Side-chain edits in a minibinder against a teleost glycine N-acyltransferase-like protein

The binder covered a broad surface of the target, a glycine N-acyltransferase-like protein from Teleostei, that spanned helices, strands and loops and mixed hydrophobic patches with charged side chains. The binder had 73 residues in three helices. None of the designs was made or assayed, and all structures and binding outcomes are computed.

Target sequence: MEIFKAVASEKGVPSSTLAVCHTMILEDVSKLPQVDSSGISLSSLDESHLGLVNQMWKFAKDEIAVSMIRNMITHFPSCCVLDPEGKPVSWMLMYVSCAMGMLYTLPEHRGKGYAKVVVSTMAKRLHTEGYPVYCFVEPENMVSYRLFKNLGFSEDPLYKHVFYTFNEHKIFQG

Starting binder sequence: SIEEELRKFQEEFLSVMQKEIDEIMKNSKNGKEKMRQILKSFNRLMSIALSILKDKNKELFERGLKYFFYPFI

Modelled complex:
């Protein structure tokens, strides 16, 4: 919606379109393929994991971003893979909009199918709890796009999500 | 402090949003329709939030935009 852009203009804050994301939804949970999670330890995130999740999120590390992530962990579903020592090595959260997001796997644990397990587990849980099962994917992120397509997600052609950046690139780069 | 004001604002936003989500989940069976109604509610509430922050303080407004508009995934 252009209202955010209009409000920023009124305050003299420059804005620009950052991205137009695909909205991807799993309309039929039966399309979710069988995903082998044998030998994989799954859990929900808790507050002890907040620092790690915040550190790996590419956009913010300040107190306001930490507060947002804490609210997501404490009030909404999440899923993570734990290593044998109980450390999260792959995870996904749910935003206040109920979209699944912040999917991340530690670099040394990539290529093990963890992202697929995390997304599948999260999708089943959200469906069981009555939430819509959906996410936003940047157009240039082909890895994530293919992952969700292979798990039975499809684009909603009527909804594109537009992200805006507002002046203070310096705020965003902190 | 600005951080404390934004935290309180965030908690109030979350409370209102959760109530609206609960209503949508009760009243819709279709996941696509739920998603569309939740996104409409989220965008409307965000517009209200931006209007409030705009009227209070330029720094509050700018930091609030960062908090609510970061790219997803």

Initially, the binder's first helix ran past target I64, H75, F76 and V96, and its second crossed I25, P132 and Y134. Its third reached target F4, W57 and F59. A script chose the edits and applied them to the running best, at first the starting design.

1. L50A with Y67W was a probable wash for predicted binding to the target. Alanine in the second helix still touched target F4, as leucine had, and tryptophan in the third took over the tyrosine's contact with target I64. Both sites seemed tolerant of a change in size, and the starting design remained the running best.

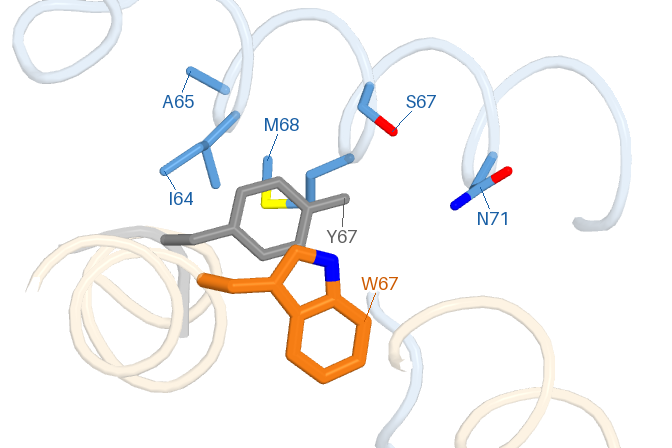
Y67W beside target I64, S67 and M68, with the old side chain in gray, the new one in orange and target residues in blue. In every panel, a dashed line is a polar contact in that particular model; the description keeps to bonds found in a majority of the models.

2. The predicted binding call for Q18D with N43T was a large loss. In the first helix, Q18 had rested against target F76, whereas aspartate hydrogen-bonded to target H75. T43 met target I3, where asparagine had made no lasting contact. The binder shifted, losing the hydrogen bond from its Q10 to target S67 and the contact of its F13 with target V96. A short, charged side chain may suit the aromatic F76 poorly, although N43T could have contributed.

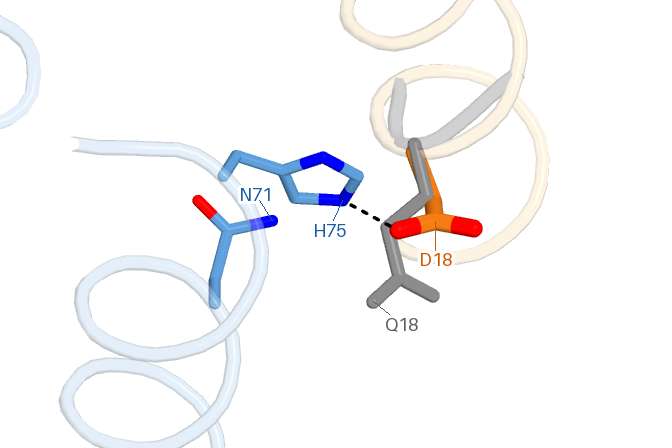
Q18D near target N71 and H75, with the old binder superimposed on the new pose.

3. Q18L with E62Q, when compared with the running best, produced much looser predicted binding. The edits replaced the glutamine against target F76 and neutralized a third-helix glutamate beside target V13. The variant could not be placed reliably on the target, so no new contacts were available to explain the result.

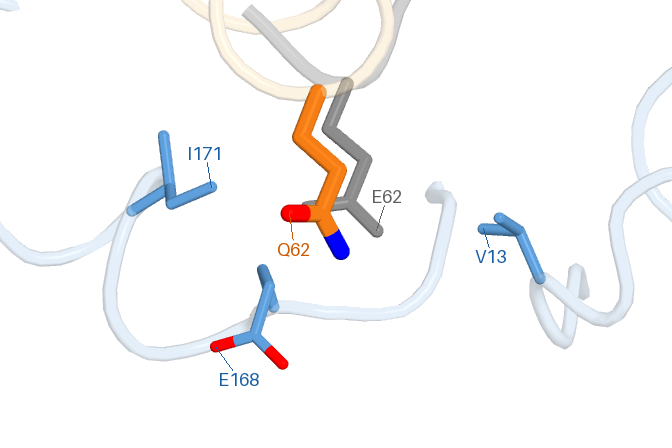
E62Q near target V13, E168 and I171, with the variant superimposed on the earlier design's pose.

4. The expected effect of Q18M with I38L was that binding became much weaker. The binder moved, with M18 meeting target N71 instead of F76. L38, in the second helix, lay against target F76, away from the S97, C98 and P132 site that isoleucine had filled. Acidic and hydrophobic replacements for Q18 had now all fared badly, suggesting a role for its neutral amide, though each came with another edit.

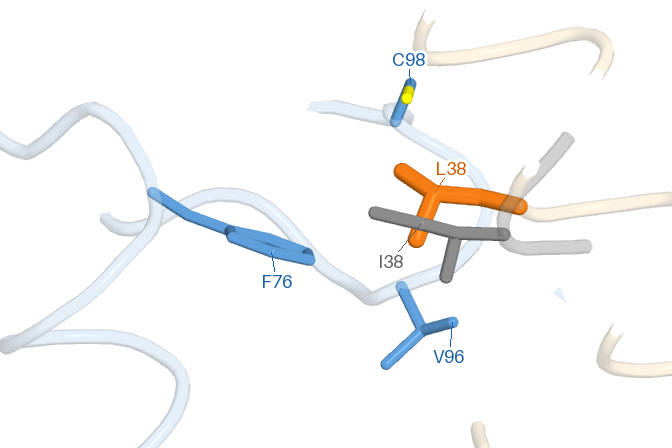
I38L with target F76, V96 and C98, the old binder being superimposed on the new pose.

5. E3D with L50F left modelled binding about where it was. The shorter acid in the first helix still touched target I64, and F50 extended from target F4 to V7, while binder F13 lost target V96. With alanine also tolerated, bulk at position 50 appeared to matter little.

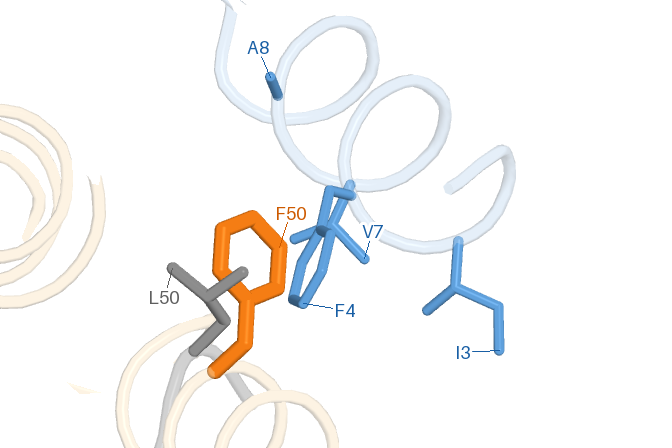
L50F beside target I3, F4, V7 and A8.

6. For M17L with M25Y, the computed call on binding was a large loss. These first-helix methionines had lain against the target, M17 at V96 and M25 at G130 and Y131. Branched or aromatic side chains may fit less readily than flexible methionine, but no trustworthy pose emerged to support this or to single out either edit.

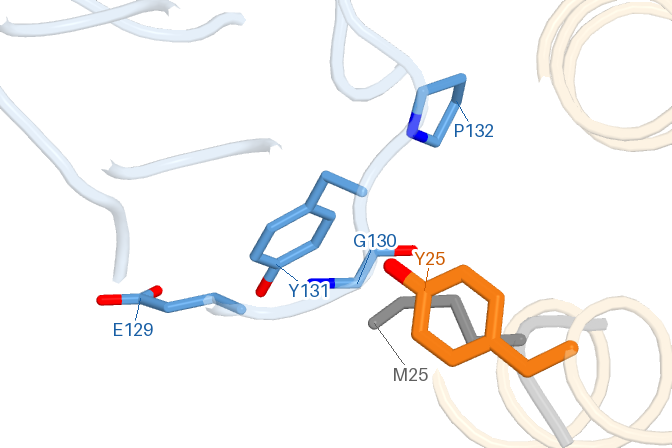
M25Y near target E129, G130, Y131 and P132.

7. R7N with L65I gave predicted binding equivalent to that of the running best. Asparagine in the first helix only grazed target S67, as arginine had. Isoleucine in the third preserved the hydrophobic contact with target F166, which binder F69 now also reached. A peripheral edit and a conservative one evidently disturbed little.

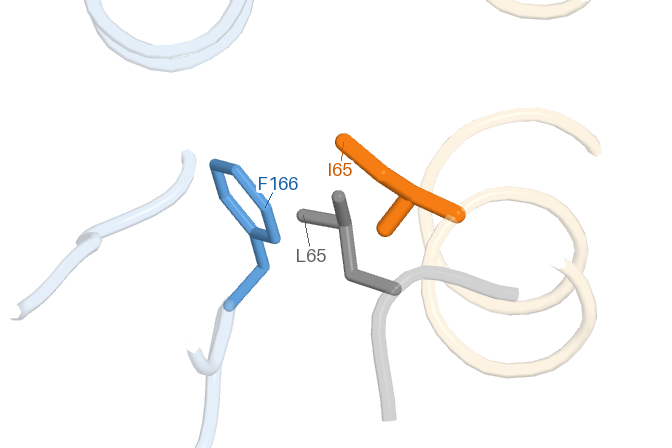
L65I next to target F166.

8. With R7H and K34I, binding was expected to be neither stronger nor weaker. H7 made no persistent contact with the target. In the second helix, I34 gave up the lysine's hydrogen bond to the backbone of target G130 but stayed against P132, suggesting that the bond was dispensable.

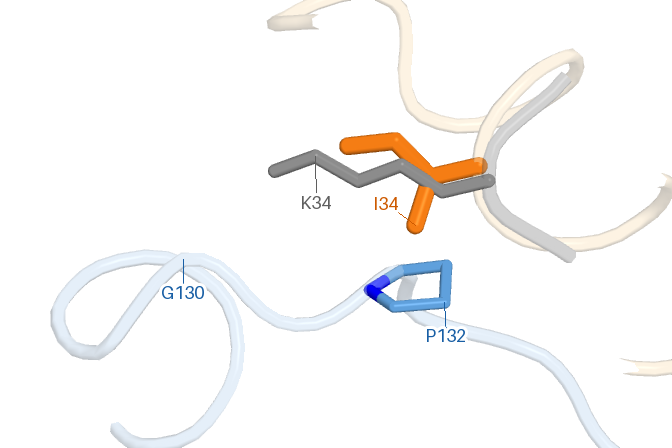
K34I beside target G130 and P132.

9. L39R with K66R was a probable wash. Like leucine, R39 in the second helix lay against target Y134 and F136, and it also touched Y159 and hydrogen-bonded to H161. Arginine's long aliphatic stem plausibly stood in for leucine. R66 kept the lysine's salt bridge to target D62. Neither edit was retained.

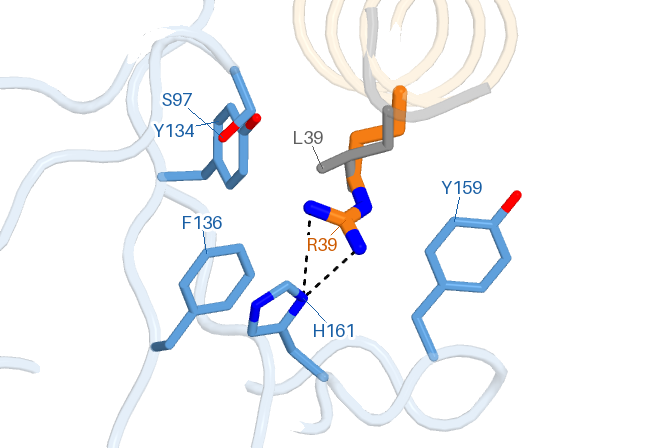
L39R among target Y134, F136, Y159 and H161.

10. The predicted binding call for L14I with K34L was a gain. I14, in the first helix, kept the leucine's contacts with target N71, H75, F76 and V96. L34 stayed against target P132 without the hydrogen bond to G130. Elsewhere, binder Q18 gained a hydrogen bond to the backbone of target H75, and binder Q10 and F68 reached target M68. Subtly better seating of the first helix may explain the gain, but neither edit was isolated. Both were carried forward in the new running best.

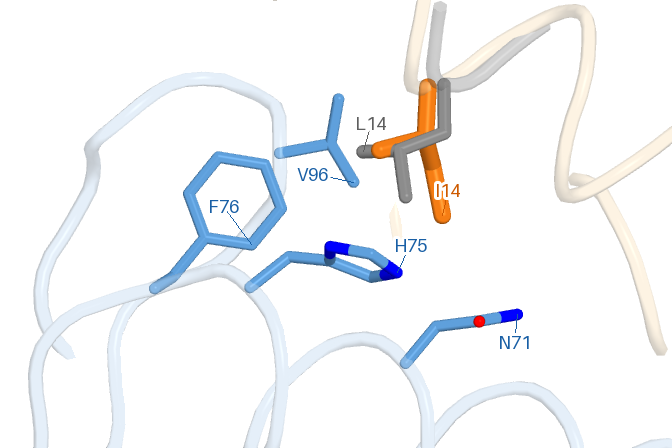
L14I against target N71, H75, F76 and V96.

11. M25L with I73M, set against the new running best, produced equivalent modelled binding. L25 kept target Y131 but lost G130. At the binder's C terminus, M73 added target M1 and F166 to the isoleucine's contacts with F4, Y164 and H161. Binder Q18 lost its hydrogen bond to the target H75 backbone, so gains and losses may have cancelled.

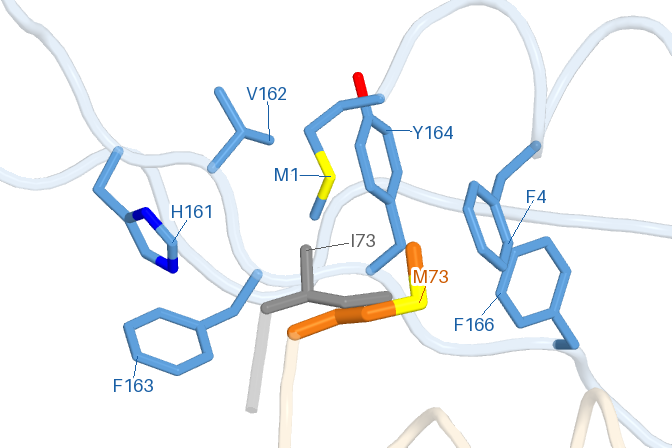
I73M among target M1, F4, H161, Y164 and F166.

12. E3M with I21L was predicted to make binding neither stronger nor weaker. M3 removed a negative charge near target E63 and touched both E63 and I64. L21, further along the first helix, kept target C98 but lost Y131. Any relief of repulsion was apparently small or offset by the lost packing.

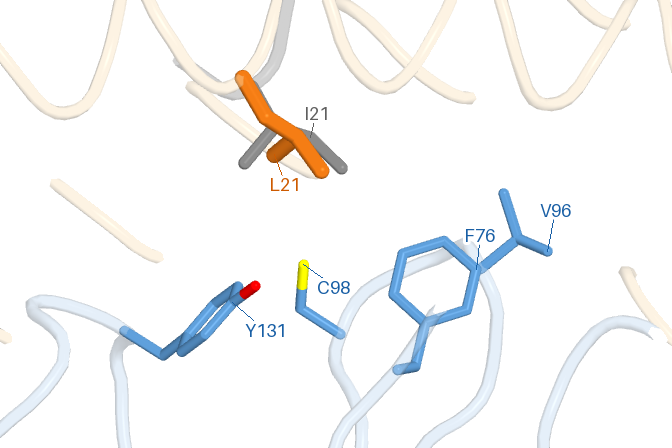
I21L near target F76, V96, C98 and Y131.

13. K32R with P71L was a probable improvement in computed binding. K32, in the second helix, had formed a salt bridge with target E27; arginine bridged both E27 and D156 and lay against I25, as its broad guanidinium group and long stem would allow. In the third helix, P71 had touched target W57 and M68, whereas leucine reached M68, Y95 and V96, a largely hydrophobic patch. The pose shifted, and binder E11 gained a hydrogen bond to target H75. Either edit may have been responsible, and both were carried forward.

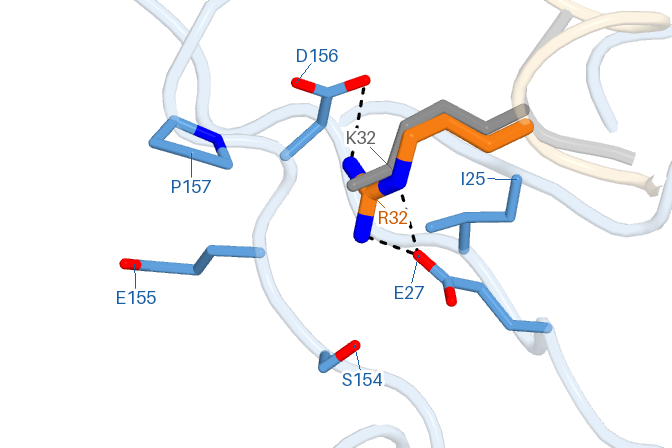
K32R near target I25, E27 and D156.

14. The computed call for R63K with Y67W was no change in binding. Lysine in the third helix preserved the salt bridge to target E63 and the contact with I64, and tryptophan covered target I64 and M68 as tyrosine had. Keeping the charge and the aromatic character seemed sufficient, and the running best stood.

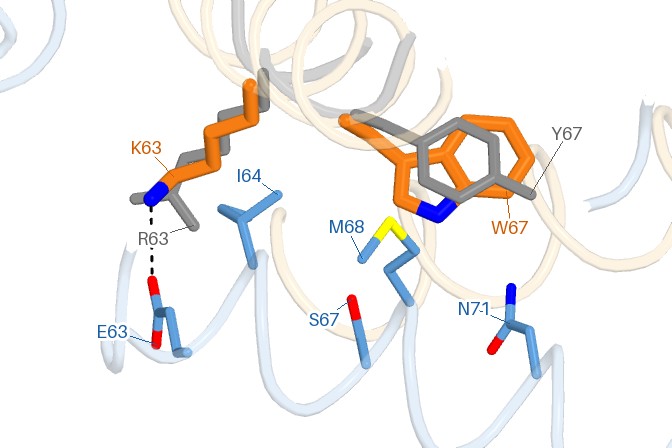
Y67W and R63K beside target E63, I64, S67 and M68.

15. Y70K with F72H produced looser predicted binding than the running best. In the third helix, Y70 had nestled among target W57, A60, D62, I64, A65 and M68, with a hydrogen bond to D62; lysine touched only F59. F72 had met target M1, F4 and H161, with a backbone hydrogen bond to H161, whereas histidine merely brushed Y95 and S97. More polar side chains probably suited these hydrophobic sites poorly, though their separate effects were unresolved.

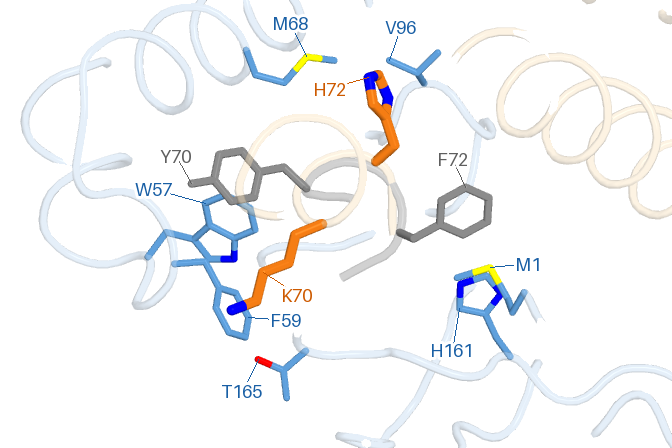
Y70K and F72H with target M1, W57, F59, M68, V96 and H161.

16. The predicted effect of E11D with Y70L was weaker binding. The shorter acid in the first helix hydrogen-bonded to target N71 instead of H75. L70 touched target W57, F59, A65 and M68 but could not hydrogen-bond to D62, and the salt bridge from binder R63 to target E63 disappeared. Both replacements of Y70 thus suggested that its ring and hydroxyl mattered, although neither was tested alone.

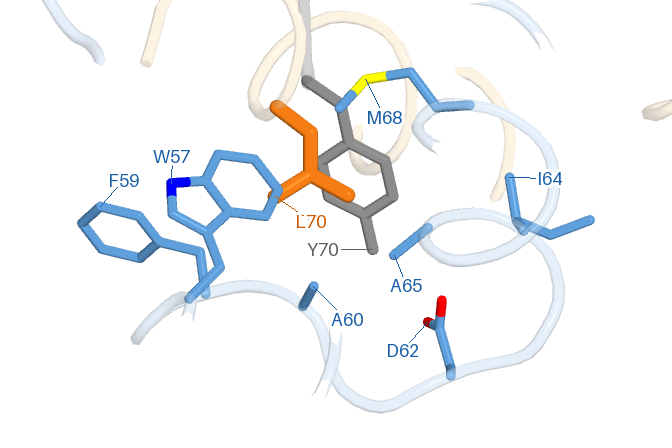
Y70L among target W57, F59, D62, A65 and M68.

The best design overall was design 13, which carried L14I, K32R, K34L and P71L. Its predicted binding was far better than that of the starting design, and its interface was modelled with confidence.

Final binder sequence: SIEEELRKFQEEFISVMQKEIDEIMKNSKNGRELMRQILKSFNRLMSIALSILKDKNKELFERGLKYFFYLFI

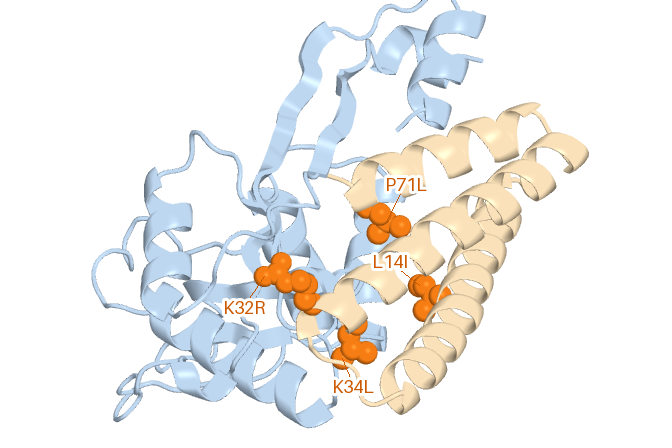
The final complex, with the target in pale blue, the binder in pale orange and the side chains that differ from the start as orange spheres.

Taken together, the predictions favored a hydrophobic interface with well-placed polar partners, although paired edits left each preference an inference. In the first helix, they favored isoleucine at 14 and glutamine at 18 against target H75 and F76, methionine at 17 against V96, and methionine or leucine at 25 against Y131. In the second, they favored arginine at 32 between target E27 and D156, with L34, M35 and I38 around target P132. In the third, they favored positive charges at 63 and 66 opposite target E63 and D62, tyrosine at 70 between W57 and D62, leucine at 71 against M68, Y95 and V96, and phenylalanine at 72 near F4. Binder positions 3, 7, 50 and 67 tolerated the changes tried. The changes to avoid, on these predictions, were replacement of binder Q18 or Y70 and the combination of M17L with M25Y, with caution also warranted for their partner edits E11D, I38L, N43T, E62Q and F72H.